Editing a minibinder against an N-acetylmuramoyl-L-alanine amidase

The target is an N-acetylmuramoyl-L-alanine amidase from Azospirillaceae, possibly a single domain of it.

Target sequence: MLLDGEGWAVDPKVTKQPYFNLRQGEMTAINGIVVHQTASPTLQSTLNSYQSANPNGAHFLIDKDGTLYQTASIRWLLWHVGKLRSRCLVRKVCTPKELKALNPGTWNPSGVHKIESRKKFPDRFPMNADSIGIEIVGNVIDESKDAVFETVTVAQNRSLQWLVAELCRLLSIPAAEIYRHPEISYKKPHEAETAQW

Starting binder: QEPFSYEEFMRLMEEFIRQLRAEGASPESIAEAEAFLDAIARALREFERDRSAESDAVRDDLRDMFEMFKDQFLAELRQ

This is the structural model for those sequences.
């Protein structure tokens, strides 16, 4: 796989299908990759959502048969990560200064995100401004509190494994900075649970 | 499988404050610890009725925050 000067993948395995409404600003650094599931039953349902005025969405999309699309240039930040969790809390390694800077009196996802988004990477997780999003087509099959997602297919995991390896090589992203969405943000805990890279 | 509750936190907080007194923490140090812990209590009370997965993650973060604060405070006290 190659990346062109405009941030598009050049490879027979990647179908370019741009949705310009996904662009929410410029991305000047790429510090991580976030793996999602669409919570939609089909590829087309997800692509239809990308036609709205300011959609949430990802740079790459993997259909159930493993067909891989690039829907936005990696030069642009997209809305895909949501509200960040505290990196030092999740890793259980907050310094006394970091812990004191956490404000438990206003502890809620929006308040935590405001604190974390002011930090420099790697003191925070990657966020919209410095991460690539990869969406795997997969619906919620049980809407209970913990939401059960469709199992990621073998074909989807093969495409994901190849794509992650190529992006990490081309962009010098450490393997340790590839996350399932709920690991770094306040999301349903089983999203992307069966994704493999 | 149980999310961190307000009731569980209040019990653990009482135990921790008793430990600080037993180890000779000053009234000023105890007041400092209580101020931080009271903020955790208020946050836990706010989410007491919310049973969403998002709310469970918030309560887990508050548990981790309490445990790290306790360990760091005791380490500072014992120096």
């Amino acid at each position: 796989m190659l990346l062109d000067g405009e941030g598009w993948a050049v490879d027979p395995k990647v179908t370019k299908q741009p949705y310009f409404n996904l662009r929410q600003g410029e991305m000047t650094a790429i510090n991580g990759i976030v793996v999602h599931q669409t919570a939609s039953p089909t590829l087309q349902s997800t692509l239809n959502s990308y036609q709205s005025a300011n959609p949430n969405g990802a740079h790459f999309l993997i259909d159930k048969d493993g067909t891989l699309y690039q829907t936005a240039s990696i030069r642009w930040l997209l809305w895909h990560v949501g509200k960040l969790r505290s990196r030092c809390l999740v890793r259980k390694v907050c310094t006394p200064k970091e812990l004191k800077a956490l404000n438990p009196g206003t502890w809620n996802p929006s308040g935590v995100h405001k604190i974390e988004s002011r930090k420099k990477f790697p003191d925070r997780f990657p966020m919209n401004a410095d991460s690539i999003g990869i969406e795997i087509v997969g619906n919620v099959i049980d809407e209970s509190k913990d939401a059960v997602f469709e199992t990621v297919t073998v074909a989807q995991n093969r495409s994901l494994q190849w794509l992650v390896a190529e992006l990490c090589r081309l962009l010098s992203i450490p393997a340790a900075e590839i996350y399932r969405h709920p690991e770094i943000s306040y999301k349903k805990p089983h999203e992307a649970e069966t994704a493999q890279w | 499988q149980e999310p961190f509750s307000y009731e569980e936190f209040m019990r653990l907080m009482e135990e921790f404050i008793r430990q600080l007194r037993a180890e000779g923490a000053s009234p000023e140090s105890i007041a400092e610890a209580e101020a931080f812990l009271d903020a955790i209590a208020r946050a836990l009370r706010e989410f007491e009725r919310d049973r969403s997965a998002e709310s469970d993650a918030v309560r887990d973060d508050l548990r981790d925050m309490f445990e790290m604060f306790k360990d760091q405070f005791l380490a500072e006290l014992r120096q």

Every structure and effect on binding described here is computed rather than measured, so each is at best a reasonable guess.

1. The edit S52→T changes a binder loop residue that only grazes target K145. Relative to the parent sequence, here the starting binder, it is predicted to bind about the same. Threonine grazes K145 too, while binder A53 loses touch with target P189. The added methyl group probably has little to reach, and the edit is not kept.

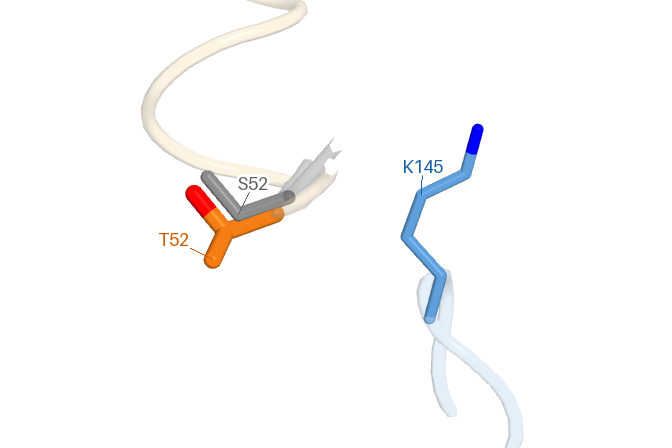
S52→T beside target K145, with the old side chain in gray, the new one in orange and the target in blue. The close-ups each come from a single predicted structure, whose polar contacts are dashed; the text counts only contacts that most of the models share.

2. L62→R replaces a leucine in binder helix 3 that rests against target W107. Predicted binding deteriorates sharply. Arginine leaves W107 for target P104 and hydrogen-bonds to its backbone. That bond probably cannot repay the cost of losing a nonpolar contact and bringing a charge into a hydrophobic patch.

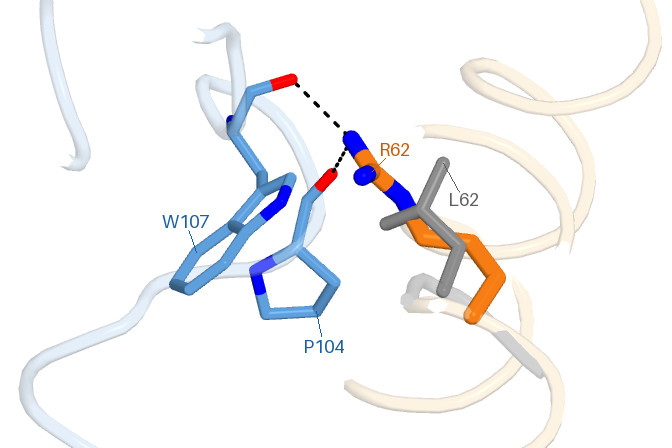
L62→R with target P104 and W107.

3. This variant combines A39→G, A43→E, A53→P and V58→A. In the parent sequence, A39 touches target P104, A43 skims target P104 and W107, A53 meets target P189, and V58 lies against target P109 and Y186. The edits seem to diminish predicted affinity. E43 and A58 now touch target W107 and P53 touches target K188, but position 58 loses Y186, and binder D56 loses its salt bridge to target K145. The smaller side chain at 58 may be responsible, though glycine and proline can also unsettle helices.

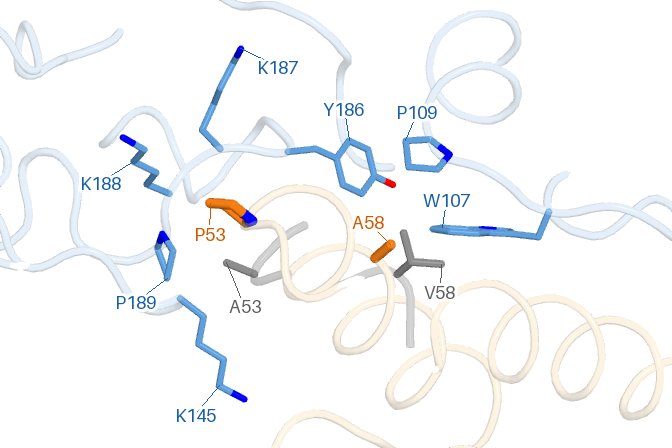
V58→A and A53→P with target residues including P109, Y186, K188 and P189.

4. D50→Q, S52→T, V58→A and Q72→S come together. The loop residues D50 and S52 make little or no contact, V58 meets target P109 and Y186, and Q72 touches target P96 and hydrogen-bonds to the backbone of target C94. The prediction flags this variant as probably looser than the parent sequence. Alanine again gives up Y186, and serine loses the hydrogen bond. Both side chains may be too short, but their effects cannot be separated.

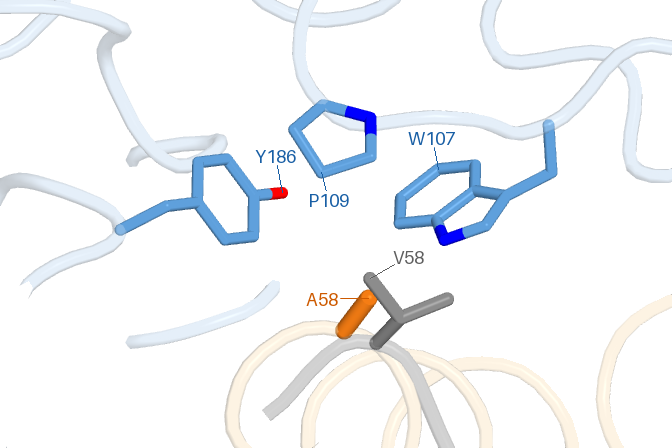
V58→A with target W107, P109 and Y186.

5. The edits are A43→I, F47→Y, D61→N and F69→Y. Binder D61 forms a salt bridge with target R85, hydrogen-bonds to target Y186 and touches target W107. A43 skims target P104 and W107, while F47 and F69 meet target N108 and L99, respectively. The computed verdict is a much worse binder. It cannot be placed reliably on the target, so its contacts are unknown. Removing the charge that pairs with R85 is one plausible cause.

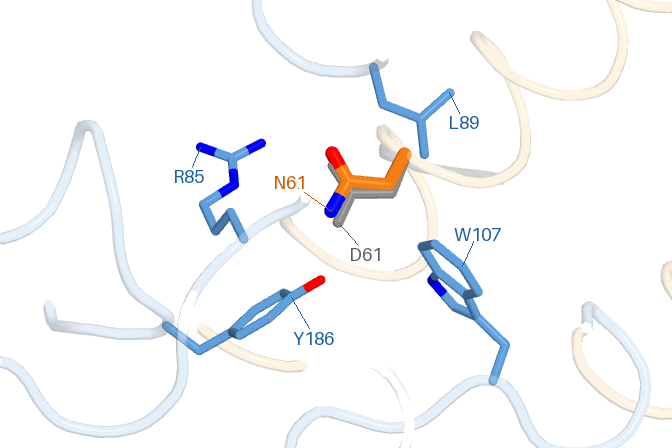
D61→N, laid onto the parent sequence's pose, with target R85, L89, W107 and Y186.

6. A57→W, D61→L, D64→Q and F69→V all fall in helix 3. A57 touches target Y186, D61 and D64 form salt bridges with target R85 and K92, and F69 meets target L99. This variant's affinity is estimated to be far lower than that of the parent sequence. No dependable arrangement of the complex emerges. Removing both acids probably leaves the two basic target residues without partners, though the bulky tryptophan could also interfere.

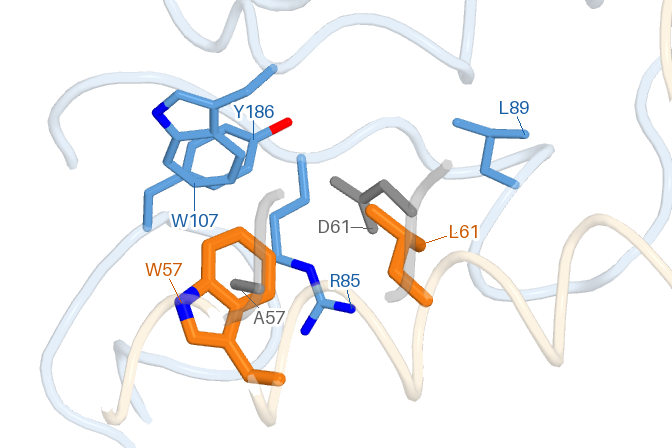
A57→W and D61→L with target R85, L89, W107 and Y186.

7. This variant carries I40→Y, A43→I, A53→D and E54→L. Beforehand, I40 touches target P104, A43 skims target P104 and W107, A53 meets target P189, and E54 lies along target P109 and Y186. Relative to the parent sequence, it is predicted to bind worse. Y40 hydrogen-bonds to the backbone of target L102, and both Y40 and I43 contact P104 and W107, while binder M65 loses all three. L54 keeps the old contacts, and D53 sits near the like charge of target D146. Crowding of M65 and charge repulsion are both possible explanations.

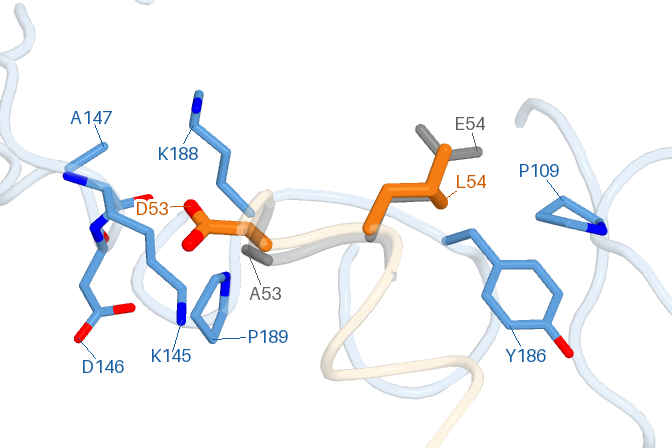
A53→D and E54→L with target residues including P109, K145, D146 and Y186.

8. E32→W, D56→K, D61→L and L62→A are made together. E32 brushes target K100, D56 pairs with target K145 close to target D146, D61 pairs with target R85, and L62 rests on target W107. Modelled binding deteriorates greatly, and the binder's position is too uncertain to read contacts from. The edits remove two salt-bridging acids and shrink a hydrophobic side chain, any of which could matter.

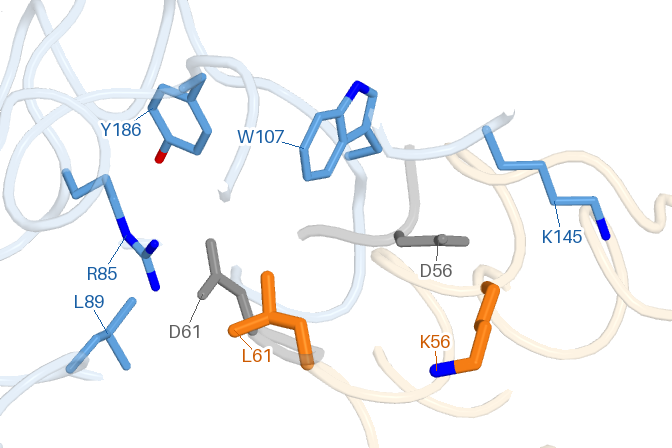
D61→L and D56→K with target R85, L89, W107, K145 and Y186.

9. Here the edits are A39→G, V58→A, M68→Q and Q72→D. A39 touches target P104, and V58 touches target P109 and Y186. M68 nestles among target L89, K92, C94 and L99, and Q72 bonds to the backbone of that cysteine. The combination seems to diminish predicted affinity severely. With no trustworthy structure to inspect, one can only infer that altering contacts all along the interface costs too much.

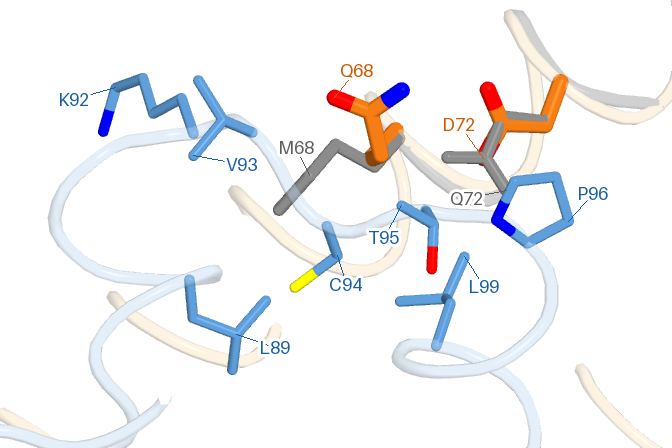
M68→Q and Q72→D, laid onto the parent sequence's pose, with target residues including L89, K92, C94, P96 and L99.

10. A57→I enlarges a helix 3 alanine that touches target Y186. The prediction flags it as probably tighter than the parent sequence. Isoleucine keeps Y186 and also reaches target R85, while binder F36 gains target L99 and binder A53 shifts from target P189 to K145. The branched side chain likely fills spare room beside R85 and Y186, the polar partners of binder D61. This variant replaces the starting binder as the parent sequence.

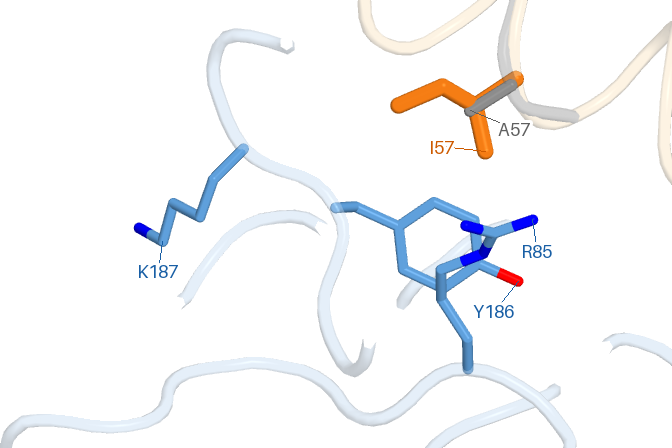
A57→I with target R85, Y186 and K187.

11. This variant combines F36→W, D64→S, M68→V and F69→M. F36 touches target L99 and P104, D64 touches target L89 and pairs with target K92, M68 lies among target L89, K92, C94 and L99, and F69 also meets L99. The computed verdict is a probably neutral change. W36 adds target K100, V68 retains only K92 and L99, and M69 scarcely reaches L99. Binder E67 takes over the salt bridge to K92, which may help offset the losses. The edits are not carried forward.

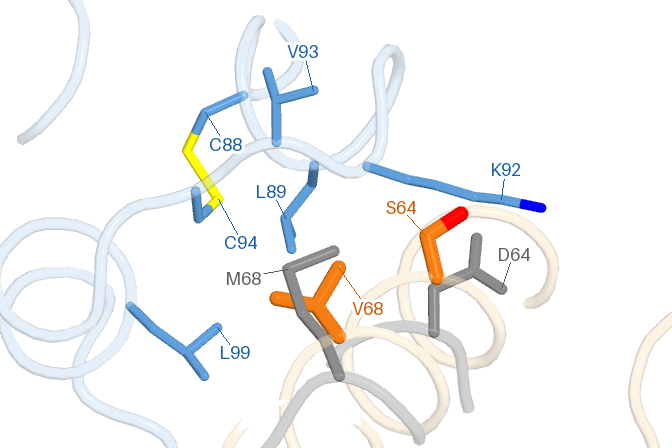
M68→V and D64→S with target residues including L89, K92, C94 and L99.

12. D61→W alone replaces the aspartate that pairs with target R85, hydrogen-bonds to target Y186 and touches target L89 and W107. Affinity is estimated to be far lower than that of the parent sequence. Tryptophan leans on target V112 and Y186 but makes neither polar interaction. This site probably needs a small, negatively charged side chain, which also fits the large predicted losses in the variants carrying asparagine or leucine here.

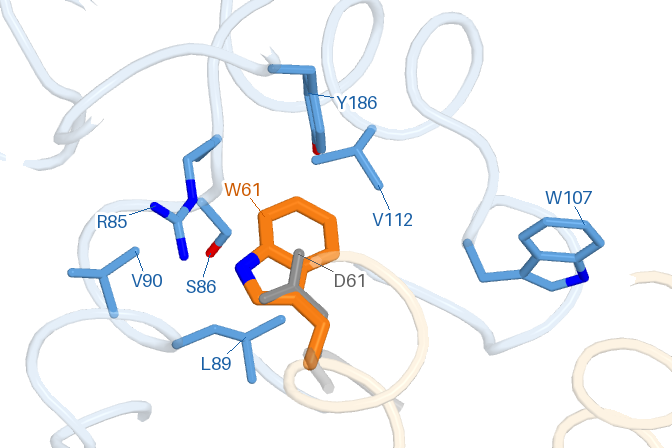
D61→W with target residues including R85, W107, V112 and Y186.

13. The edits are E32→N, F36→R, R51→K and E54→R. In the parent sequence, E32 forms a salt bridge with target K100, F36 covers target L99 and P104, R51 grazes target K145, and E54 meets target P109 and Y186. Relative to that sequence, the variant is predicted to bind much worse, and it finds no convincing placement. Added positive charge probably suits this lysine-rich surface poorly, and losing the aromatic ring may compound the problem.

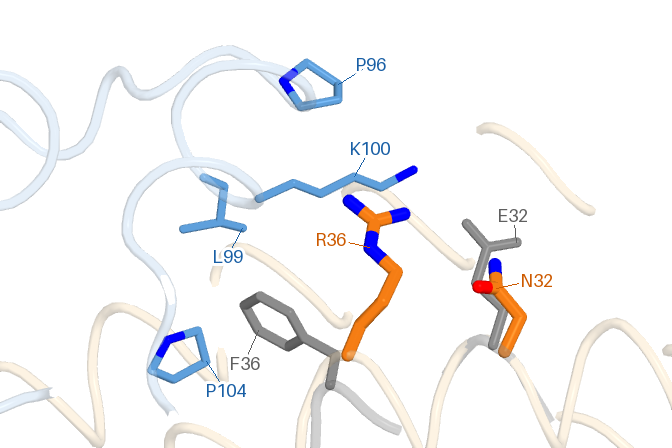
F36→R and E32→N, laid onto the parent sequence's pose, with target P96, L99, K100 and P104.

14. A53→G removes a methyl group that touches target K145 from the start of helix 3. Predicted binding remains comparable. Glycine makes only glancing contact with target K145 and P189, suggesting that the methyl group contributes little. The parent sequence stays as it is.

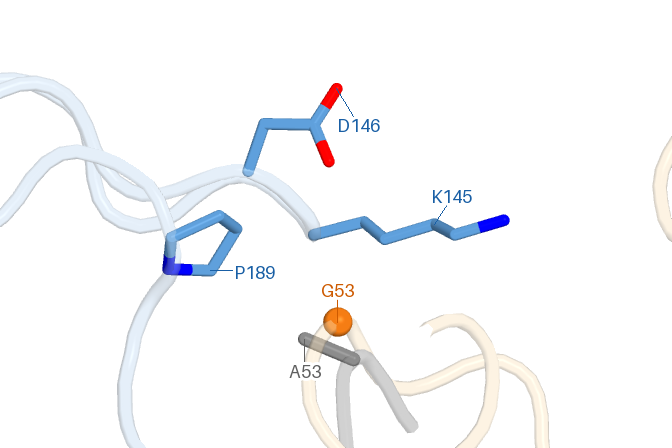
A53→G with target K145, D146 and P189.

15. E32→L, A43→L, A53→I and M65→F come together. E32 pairs with target K100, A43 skims target P104 and W107, A53 touches target K145, and M65 sits among target L89, L99, L102, P104 and W107. The edits seem to diminish predicted affinity drastically. The modelled complex is too uncertain to show why. A rigid ring may not fit where flexible methionine does, but the lost salt bridge or extra bulk elsewhere could also be responsible.

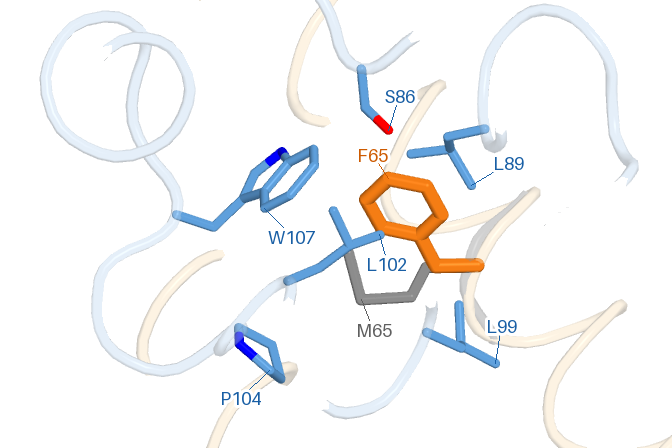
M65→F, laid onto the parent sequence's pose, with target residues including L89, L99, L102, P104 and W107.

16. This variant carries A53→G, S55→A, M65→L and M68→Q. A53 touches target K145, and S55 has no consistent partner. M65 occupies the hydrophobic patch around target L99 and W107, and M68 meets target L89, K92, C94 and L99. Affinity is estimated to be higher than that of the parent sequence, and all four edits are kept. Q68 hydrogen-bonds to the backbones of target L89 and C94 while still touching K92 and L99. L65 retains the methionine's contacts except target P104. Binder E54 moves from target Y186 to K187 and K188, and binder I57 gains target P189. The new hydrogen bonds may help, as may alanine's preference for helices. No edit can take sole credit, however, and variant 9 suggests that any benefit of Q68 depends on the residues around it.

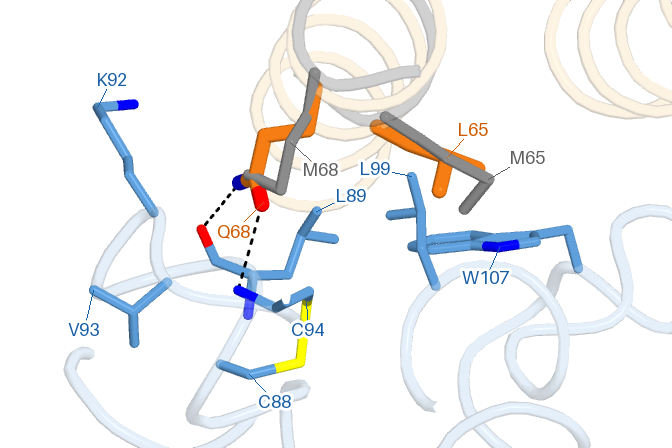
M68→Q and M65→L with target residues including L89, K92, C94, L99 and W107.

The best design overall is variant 16, which differs from the start by A53→G, S55→A, A57→I, M65→L and M68→Q. It is predicted to bind better than the starting binder, and its interface is modelled with confidence.

Final binder: QEPFSYEEFMRLMEEFIRQLRAEGASPESIAEAEAFLDAIARALREFERDRSGEADIVRDDLRDLFEQFKDQFLAELRQ

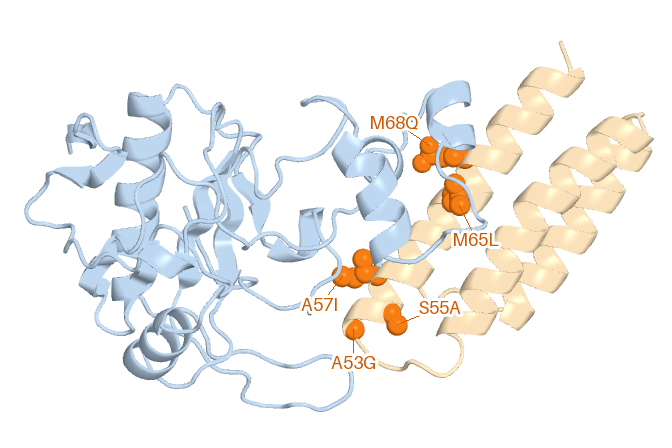
The final complex, with the target in pale blue, the binder in pale orange and the side chains that differ from the start as orange spheres.

The predictions favor a binder whose helix 3 carries most of the interface. The clearest evidence comes from single edits, which support aspartate at 61 for target R85 and Y186, isoleucine over alanine at 57 against the same pair, and leucine over arginine at 62 against target W107.

Combined edits point more tentatively to valine at 58 for target P109 and Y186, and to leucine or methionine at 65 for the hydrophobic patch. They also suggest glutamines at 68 and 72, where an amide can reach the target's backbone around C94. Binder F36, A39 and F69 add nonpolar contact with target P104 or L99. Binder E32, E54 and D64 pair with target K100, K188 and K92, respectively, although binder E67 appears able to stand in for D64.

Small changes such as threonine at 52 or glycine at 53 appear tolerated. The predictions disfavor replacing binder D61 or putting arginine at 62. Less certainly, they also disfavor adding positive charge opposite the target's lysines, shortening the side chain at 58, and adding bulk at 43 or an aromatic ring at 65.